The surface that the binder covers on this bacterial ribose-5-phosphate isomerase is a patchwork of helices, strands and loops, with hydrophobic side chains lying among polar and charged ones. The binder is an 85-residue minibinder that meets it with helices 1 and 3. All structures and outcomes here are computed predictions, untested by experiment.

Target sequence: MIYIGADHRGWELKAAISQFLKGREYEFHDVGAFKYDRDDDFVDFAVGVAQEVAKNPDKHMGIVICGSGAGVEIAANKVRGVRCGLGFETDQVSTARKDDNINVLALAADNVTEEEALKLVEKFLETEFVETDKYLRRIEKITRYEGQVFEKHQGR

Starting binder: SLEAMERVTKIIFQAFDVLKYGGGSLEAIAELERILKKLKAEVRKMEEKAARGESSEEEKNALSAFEVIVEYLQTKLNQMKAAAQ

Folding the sequences together gives this model.
């Protein structure tokens, strides 16, 4: 389940992302804002998304949007079980998903175009955390070096 | 320290703009070097605050995330320099 929230500065971008999710047949829930309100507070929407993600942090995913992205990132990360990362670029988002297991993506409406935001969202949703693959690659590398090096007296 | 976080975030976006539009030119390499130096200075300020015990848990988590991004950008800069040689 995907949860999405934005303040007034992320309002239009949230609408575009919601249309993208519908077109891809993703199930998602919009936690607000439900109307444009210049006086609303990104904290309310970021925490609302984060609380829903925290109910099942391995399967629930969140998207939080404000002007800078920094505010929603900070607010979402106050919720235990949430790992929120700000999206700057698709390869960076892929790394954050794979290596850091982010389950909430923060977006900066002031710094990303709609097209860029959709690419970040797509990368976030399609990239899986691969703890096993990373661990296996580390073990394979160690095994390769052990086959080339005699045992030594080192702080074993 | 939302203001500090927004400042660091803007610097990071500038770095990724150079990667996106710079095309690996010598001008892009020099620009990314300047931006990365500025970013490292800001991150160092956050590290010093944490060392004084003045950082919240959120600030410590953000610092860890920024350190990963600095490493990523440094790797990209090194790749650009190698390709230009």
């Amino acid at each position: 389940m995907i949860y999405i929230g934005a303040d007034h500065r992320g309002w239009e971008l949230k609408a575009a992302i919601s249309q993208f999710l519908k077109g891809r047949e993703y199930e998602f829930h919009d936690v607000g804002a439900f109307k444009y309100d210049r006086d609303d507070d990104f904290v309310d929407f970021a925490v609302g998304v984060a609380q829903e993600v925290a109910k099942n942090p391995d399967k629930h995913m969140g998207i939080v949007i404000c002007g800078s992205g920094a505010g929603v990132e900070i607010a979402a990360n106050k919720v235990r079980g949430v790992r929120c990362g700000l999206g700057f670029e698709t390869d960076q988002v892929s790394t954050a998903r794979k290596d850091d297991n982010i389950n909430v993506l923060a977006l900066a409406a002031d710094n990303v175009t709609e097209e860029e935001a959709l690419k970040l969202v797509e990368k976030f949703l399609e990239t899986e955390f691969v703890e096993t693959d990373k661990y296996l690659r580390r073990i394979e590398k160690i095994t390769r070096y052990e086959g080339q090096v005699f045992e030594k007296h080192q702080g074993r | 320290s939302l203001e500090a976080m927004e400042r660091v975030t803007k610097i990071i976006f500038q770095a990724f703009d150079v990667l996106k539009y710079g095309g690996g030119s010598l001008e892009a390499i020099a620009e990314l070097e300047r931006i990365l130096k500025k970013l490292k200075a800001e991150v160092r300020k956050m590290e010093e605050k944490a060392a004084r015990g003045e950082s919240s848990e959120e600030e410590k988590n953000a610092l860890s995330a920024f350190e990963v991004i600095v490493e990523y950008l440094q790797t990209k800069l090194n790749q650009m320099k190698a390709a230009a040689q």

Every swap is in the binder. Each variant is built from and compared with the parent sequence, meaning the best design so far.

In the p.Phe13Leu variant, the binder's predicted hold on the target is weaker. The original ring on helix 1 nestles among target Phe88, Ala108, Asn111 and Val112. Leucine is also hydrophobic but smaller, and may fill this space poorly, although the variant cannot be placed reliably enough to tell. The binder keeps Phe13.

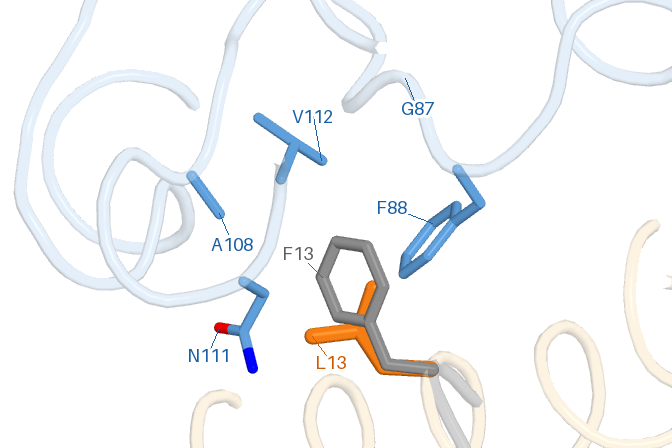
The p.Phe13Leu swap laid onto the parent's pose, with the old side chain gray, the new one orange, and target residues including Phe88, Ala108, Asn111 and Val112 blue. Dashes in these pictures mark polar contacts in a single prediction; the text goes by what most predictions agree on, which may be fewer bonds.

With p.Glu6Met in place, the modelled binder appears to underperform the parent sequence. The glutamate on helix 1 hydrogen-bonds to target loop residue Ser68, and methionine may be too greasy for this polar spot. No dependable arrangement of the complex emerges to confirm that, and the swap is dropped.

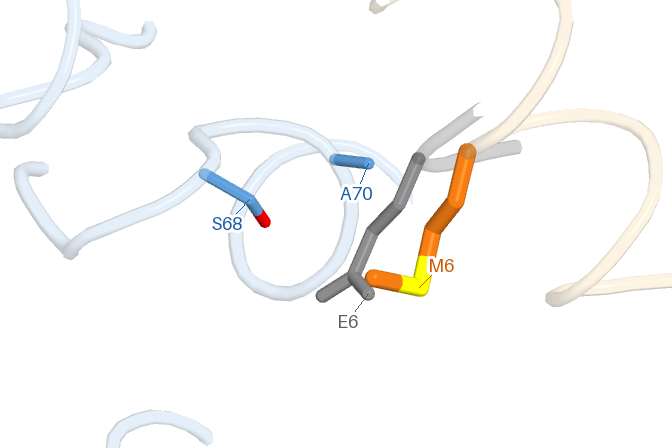
The p.Glu6Met swap beside target Ser68 and Ala70.

Once p.Phe16Arg is introduced, the binder is predicted to bind more tightly. The phenylalanine on helix 1 lies against target Phe88, Glu89 and Gln92. Arginine still touches target Phe88 while adding a hydrogen bond to the Asn111 backbone and a salt bridge to Glu116, so a long, positive side chain probably suits this acidic edge. Elsewhere, binder Ile12 reaches target Leu86 and binder Asn61 bonds to the backbone of target Asn77, while binder Glu6 loses its hydrogen bond. This variant becomes the parent sequence.

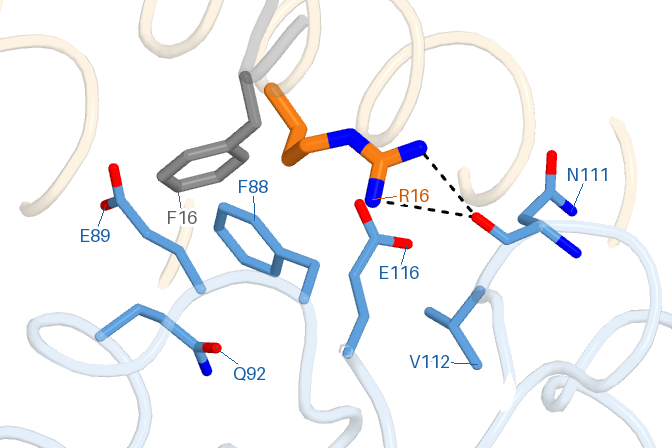
The p.Phe16Arg swap among target Phe88, Glu89, Gln92, Asn111 and Glu116.

Curator note — with p.Ile12Met in place, the modelled binder plausibly binds the target worse. Isoleucine on helix 1 spans target Leu86 and Phe88, whereas methionine reaches only Phe88. Hydrogen bonds from binder Asn61 and Tyr72 to the target backbone also disappear. The branched side chain may fit better in this particular background, and the parent sequence stands.

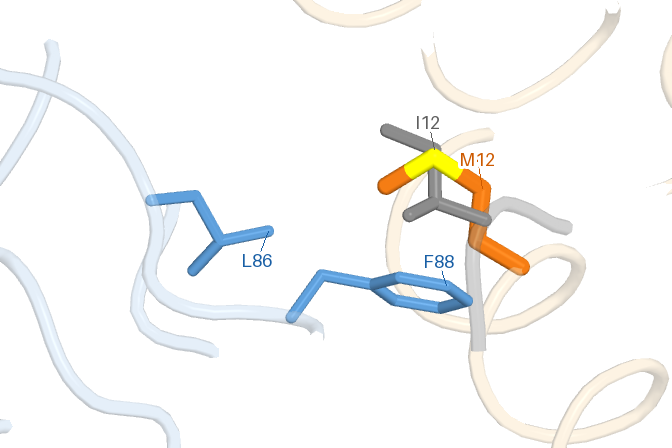
The p.Ile12Met swap next to target Leu86 and Phe88.

In the p.Tyr72Leu variant, the computed hold on the target is weaker. Leucine on helix 3 preserves the tyrosine's contacts with target Phe88, Asp91 and Gln92, but cannot reproduce its hydrogen bonds to Glu89 and the Gln92 backbone. The missing hydroxyl is a likely cause, though binder Ile12 also slips off target Leu86. The tyrosine stays.

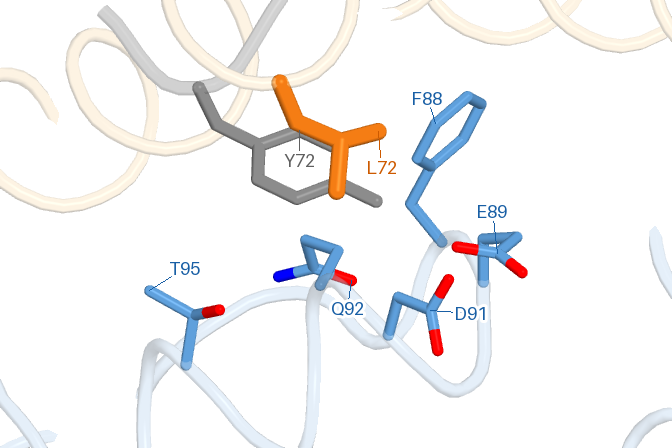
The p.Tyr72Leu swap with target Phe88, Glu89, Asp91 and Gln92.

With p.Ala65Arg in place, the binder appears to match the parent sequence in predicted affinity. The alanine on helix 3 only grazes target Glu73 and Cys84. Arginine leans on target Cys84 and hydrogen-bonds to its backbone and to Asn77, but binder Asn61 lets go of target Asn77, and binder Glu58 of target Ile74. Gains and losses seem to cancel, and the swap is not retained.

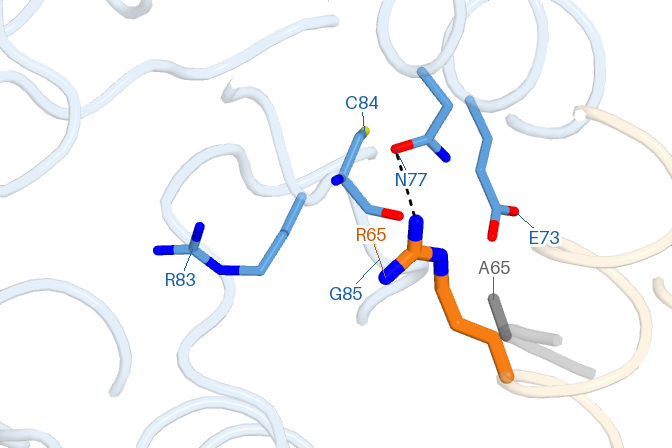
The p.Ala65Arg swap near target Glu73, Asn77 and Cys84.

Once p.Glu6Val + p.Phe13Gln + p.Phe16Arg's replacement, p.Arg16Leu, are introduced, the binder is expected to bind far more loosely. These helix 1 swaps remove the ring seated against target Leu86 and Phe88 and the charge paired with target Glu116, along with a glutamate in only faint contact. The binder finds no trustworthy position, and the damage cannot be divided among the swaps. None is kept.

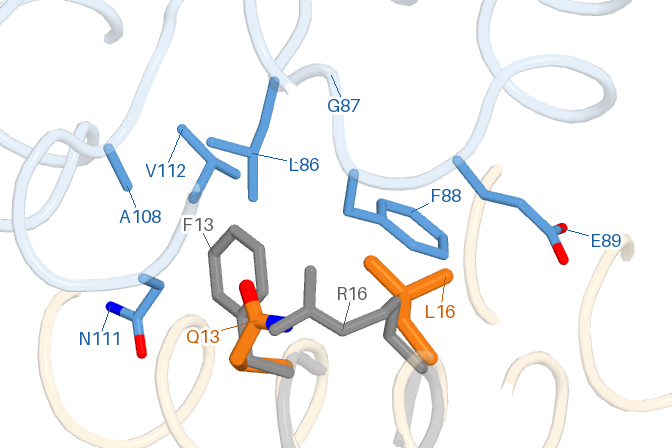
The p.Phe13Gln + p.Arg16Leu swaps laid onto the parent's pose, with target Leu86, Phe88, Glu89 and Asn111.

Curator note — with p.Ile69Asp in place, the modelled binder plausibly binds the target better. Isoleucine on helix 3 simply rests against target Phe88. Aspartate maintains that contact and hydrogen-bonds to target Gln92, suggesting that a polar partner can repay the cost of a charge beside the ring. Binder Leu2, Met5 and Thr9 also pick up target Ile74, Glu73 and Leu86, respectively, although binder Asn61 and Tyr72 lose their bonds to the target backbone. The swap joins the parent sequence.

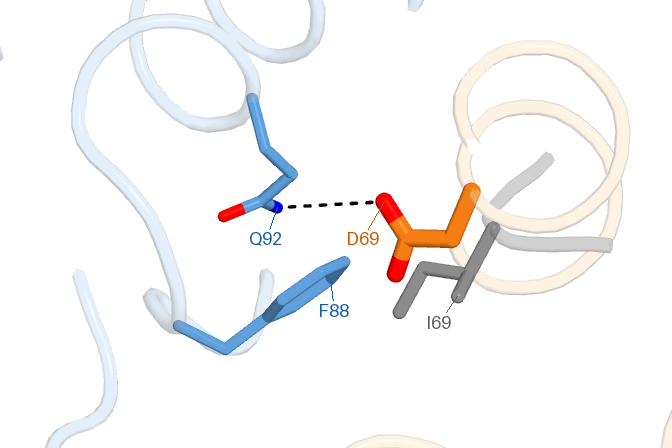
The p.Ile69Asp swap beside target Phe88 and Gln92.

In the p.Val68Thr variant, the binder's predicted grip is weaker. Valine on helix 3 fits against target Thr95, Asp99 and Asp100. Threonine, though similar in size, contacts only Asp100, to which it hydrogen-bonds, and binder Ser64 loses its bond to target Arg83. The new bond apparently fails to offset these losses, so valine remains.

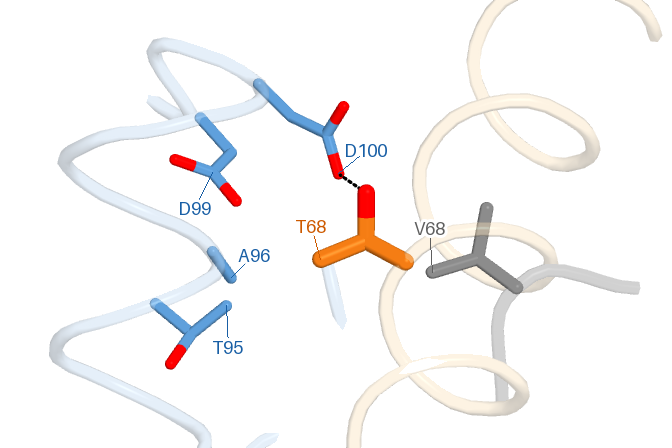
The p.Val68Thr swap among target Thr95, Asp99 and Asp100.

With p.Met5Arg in place, the modelled binder appears to fall far short of the parent sequence. Methionine on helix 1 lies across target Glu73 and Ile74, while the arginine variant has no credible docking position. Burying a charge against the hydrophobic isoleucine may cost more than the neighbouring glutamate can repay. The swap is discarded.

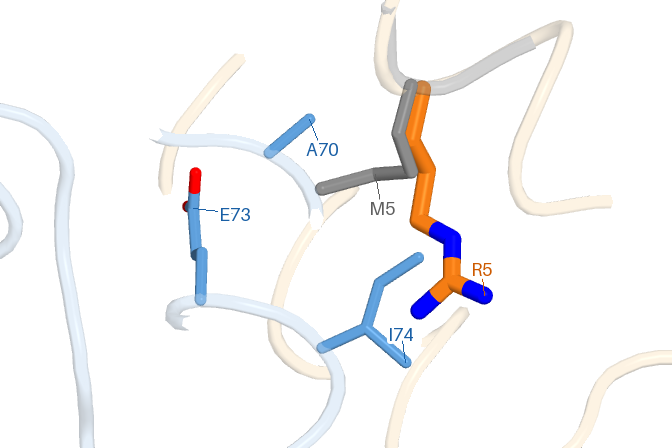
The p.Met5Arg swap laid onto the parent's pose, near target Ala70, Glu73 and Ile74.

Once p.Leu2Phe is introduced, the binder is predicted to bind about as before. Leucine, at the start of helix 1, already covers target Ala70 and Ile74. The ring extends this to target Gly71, and binder Glu6 regains its bond to target Ser68, but extra contact at this end seems to add little. The parent sequence is unchanged.

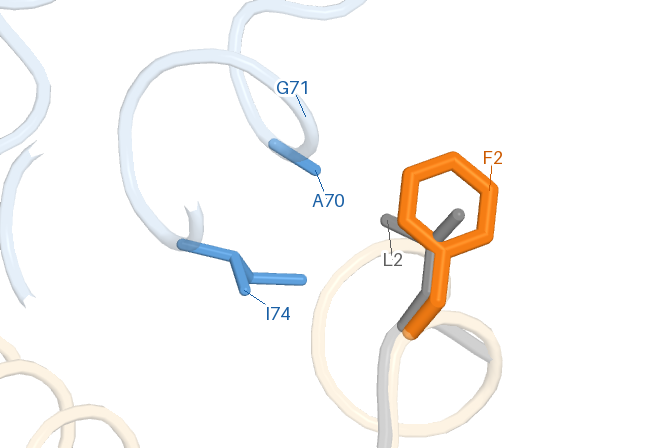
The p.Leu2Phe swap with target Ala70, Gly71 and Ile74, the parent laid onto the variant's pose.

Curator note — with p.Met5Gln + p.Glu6Arg + p.Phe13Met in place, the modelled binder plausibly binds far worse. Helix 1 turns polar where it meets target Ile74, reverses a charge beside target Ala70, and loses its ring beside target Phe88. Any of these could contribute, and the complex is too uncertain to show new contacts. All are dropped.

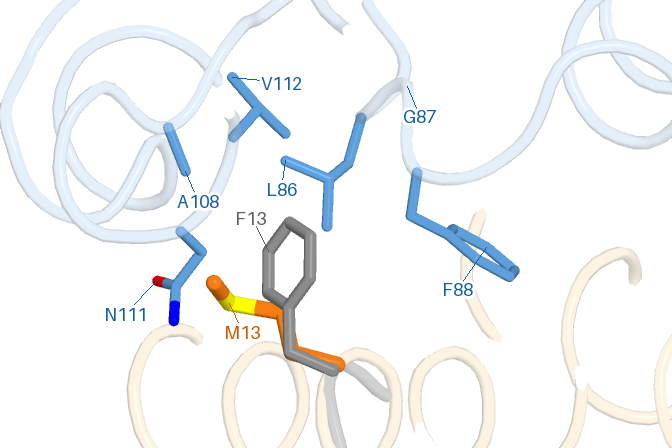
The p.Phe13Met swap laid onto the parent's pose, among target Leu86, Phe88, Ala108 and Val112.

In the p.Ala62Val variant, the binder's computed hold on the target is stronger. Alanine on helix 3 scarcely reaches target Glu73 and Asn77, whereas valine settles against them and against Ile74. Its extra methyl groups probably fill a gap along this target helix. Binder Leu2 gives up its own contact with target Ile74, and the variant becomes the parent sequence.

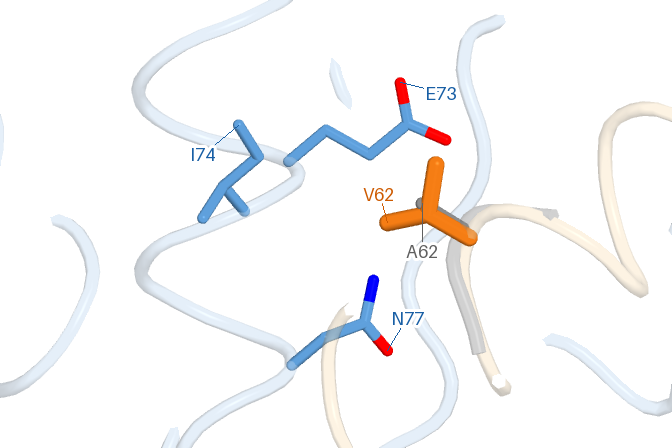
The p.Ala62Val swap facing target Glu73, Ile74 and Asn77.

With p.Phe13Tyr + p.Lys20Trp + p.Ala65Ser in place, the binder appears to trail the parent sequence by a wide margin in predicted affinity. Tyrosine brings a hydroxyl to a largely hydrophobic site, tryptophan cannot replace the lysine's salt bridge to target Glu116, and serine alters a residue whose backbone bonds to target Asp100. With no reliable placement, each remains only a possible cause, and none carries forward.

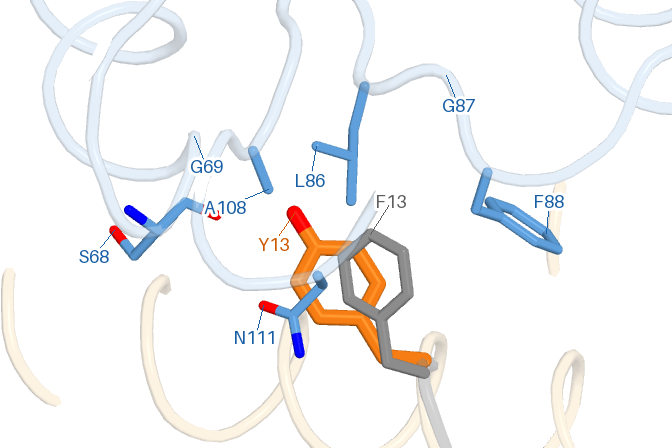
The p.Phe13Tyr swap laid onto the parent's pose, with target Leu86, Phe88, Ala108 and Asn111.

Once p.Met5Leu + p.Glu58Arg + p.Tyr72Phe are introduced, the binder is expected to bind more loosely. Leucine retains target Ile74 but loses Ala70 and Glu73. Arginine on helix 3 replaces a salt bridge to target Lys78 with a close approach of positive charges, and phenylalanine forfeits the hydrogen bond to target Glu89. The polar losses are reasonable suspects, though neither is isolated here. The parent sequence stands.

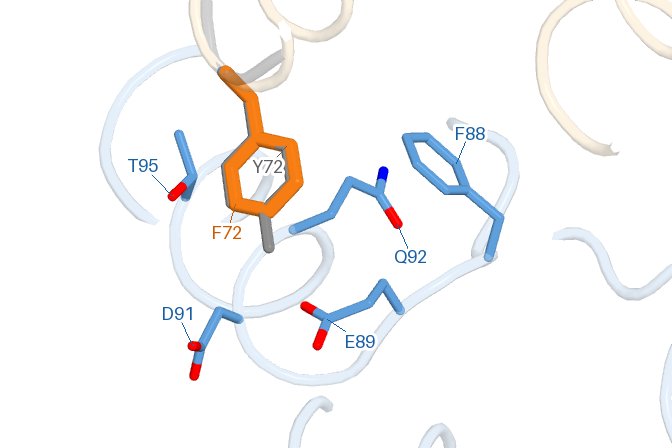
The p.Tyr72Phe swap beside target Phe88, Glu89, Asp91 and Gln92.

Curator note — with p.Gln79Glu in place, the modelled binder plausibly binds the target about the same. Neither side chain makes lasting contact from this part of helix 3, which probably explains why the added charge matters little. Glutamine stays.

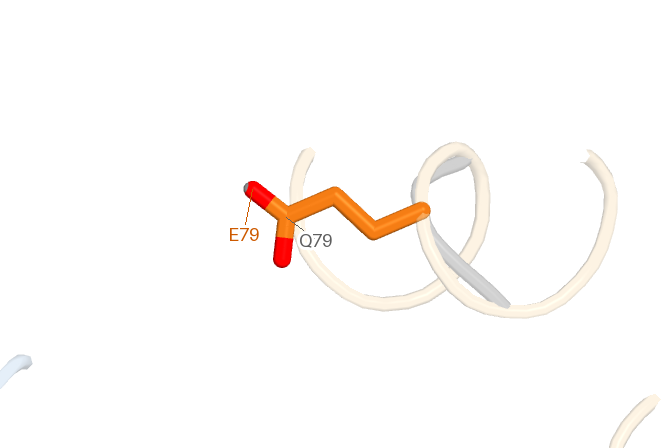
The p.Gln79Glu swap, the parent laid onto the variant's pose, with no target residue near enough to draw.

In the p.Met5Leu + p.Glu6Lys + p.Asn61His variant, the predicted hold is essentially unchanged. Leucine again touches only target Ile74, lysine lacks the glutamate's bond to target Ser68, and histidine on helix 3 stays against target Asn77 without the asparagine's bond to Arg83. The thinner contacts do not explain the even result, but suggest these bonds are dispensable here. The swaps are not kept.

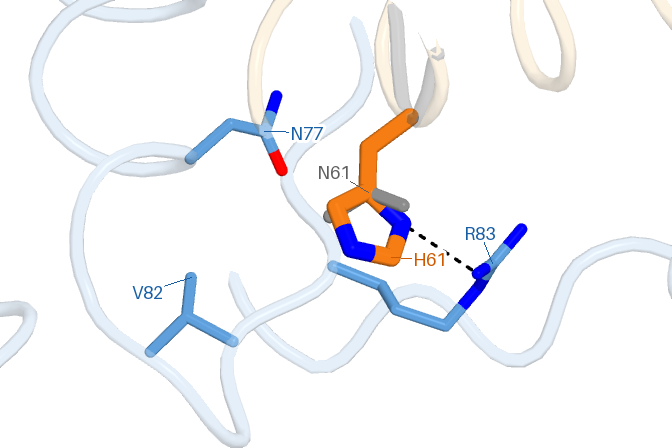
The p.Asn61His swap with target Asn77, Val82 and Arg83, the parent laid onto the variant's pose.

With p.Met5Tyr + p.Ile12Met + p.Phe66Trp in place, the modelled binder appears to outbind the parent sequence. Tyrosine keeps only target Ile74, methionine keeps only target Phe88, and tryptophan on helix 3 merely brushes target Glu73, as phenylalanine does. These contacts do not account for the gain. A small shift in seating may contribute: binder Arg16 and Asp69 now press against target Glu89 and Gln92, respectively, and binder Tyr72 trades target Phe88 for Thr95. The swaps are kept together and none earns individual credit, especially as p.Ile12Met alone is unfavorable in an earlier parent.

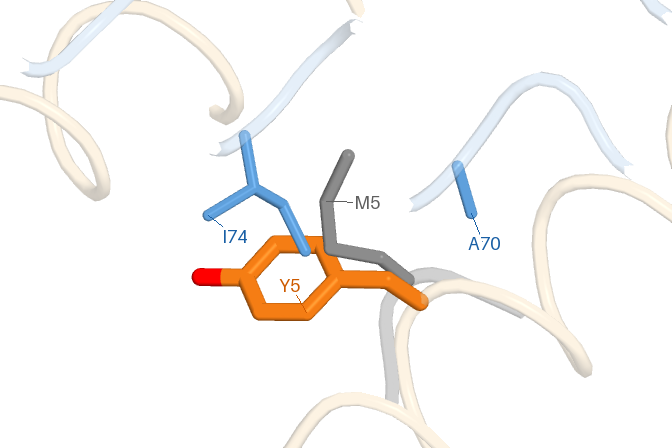
The p.Met5Tyr swap beside target Ala70 and Ile74, the parent laid onto the variant's pose.

This variant is the best overall, with a confidently modelled interface and predicted binding far better than at the start. It carries p.Met5Tyr + p.Ile12Met + p.Phe16Arg + p.Ala62Val + p.Phe66Trp + p.Ile69Asp.

Final binder: SLEAYERVTKIMFQARDVLKYGGGSLEAIAELERILKKLKAEVRKMEEKAARGESSEEEKNVLSAWEVDVEYLQTKLNQMKAAAQ

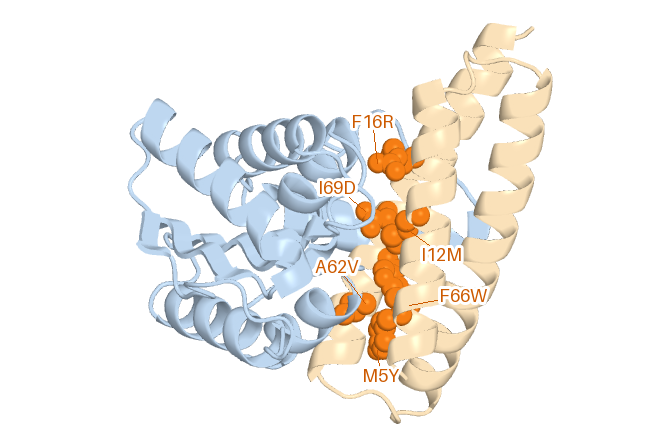
The whole final complex, with the target pale blue, the binder pale orange, and side chains that differ from the start as orange spheres.

The predictions favor a hydrophobic centre over target Leu86 and Phe88, bordered by well-matched polar groups. On binder helix 1, that means phenylalanine at 13, a hydrophobic neighbour at 12, and arginine at 16 joining lysine at 20 opposite target Glu116. Binder position 5 appears to suit an uncharged, largely hydrophobic side chain against target Ile74. On binder helix 3, they favor compact valines at 62 and 68, aspartate at 69 to bond with target Gln92, and tyrosine at 72 to bond with target Glu89. Glutamate at binder position 58 complements target Lys78, though its value is never tested alone.

The predictions argue against replacing binder Phe13, since every variant that does so fares worse, and against arginine at 5, methionine at 6, threonine at 68 or loss of the hydroxyl at 72. They give little reward for extra bulk at binder position 2, a charge at 79, or new hydrogen bonds from 65 that come at the expense of existing contacts.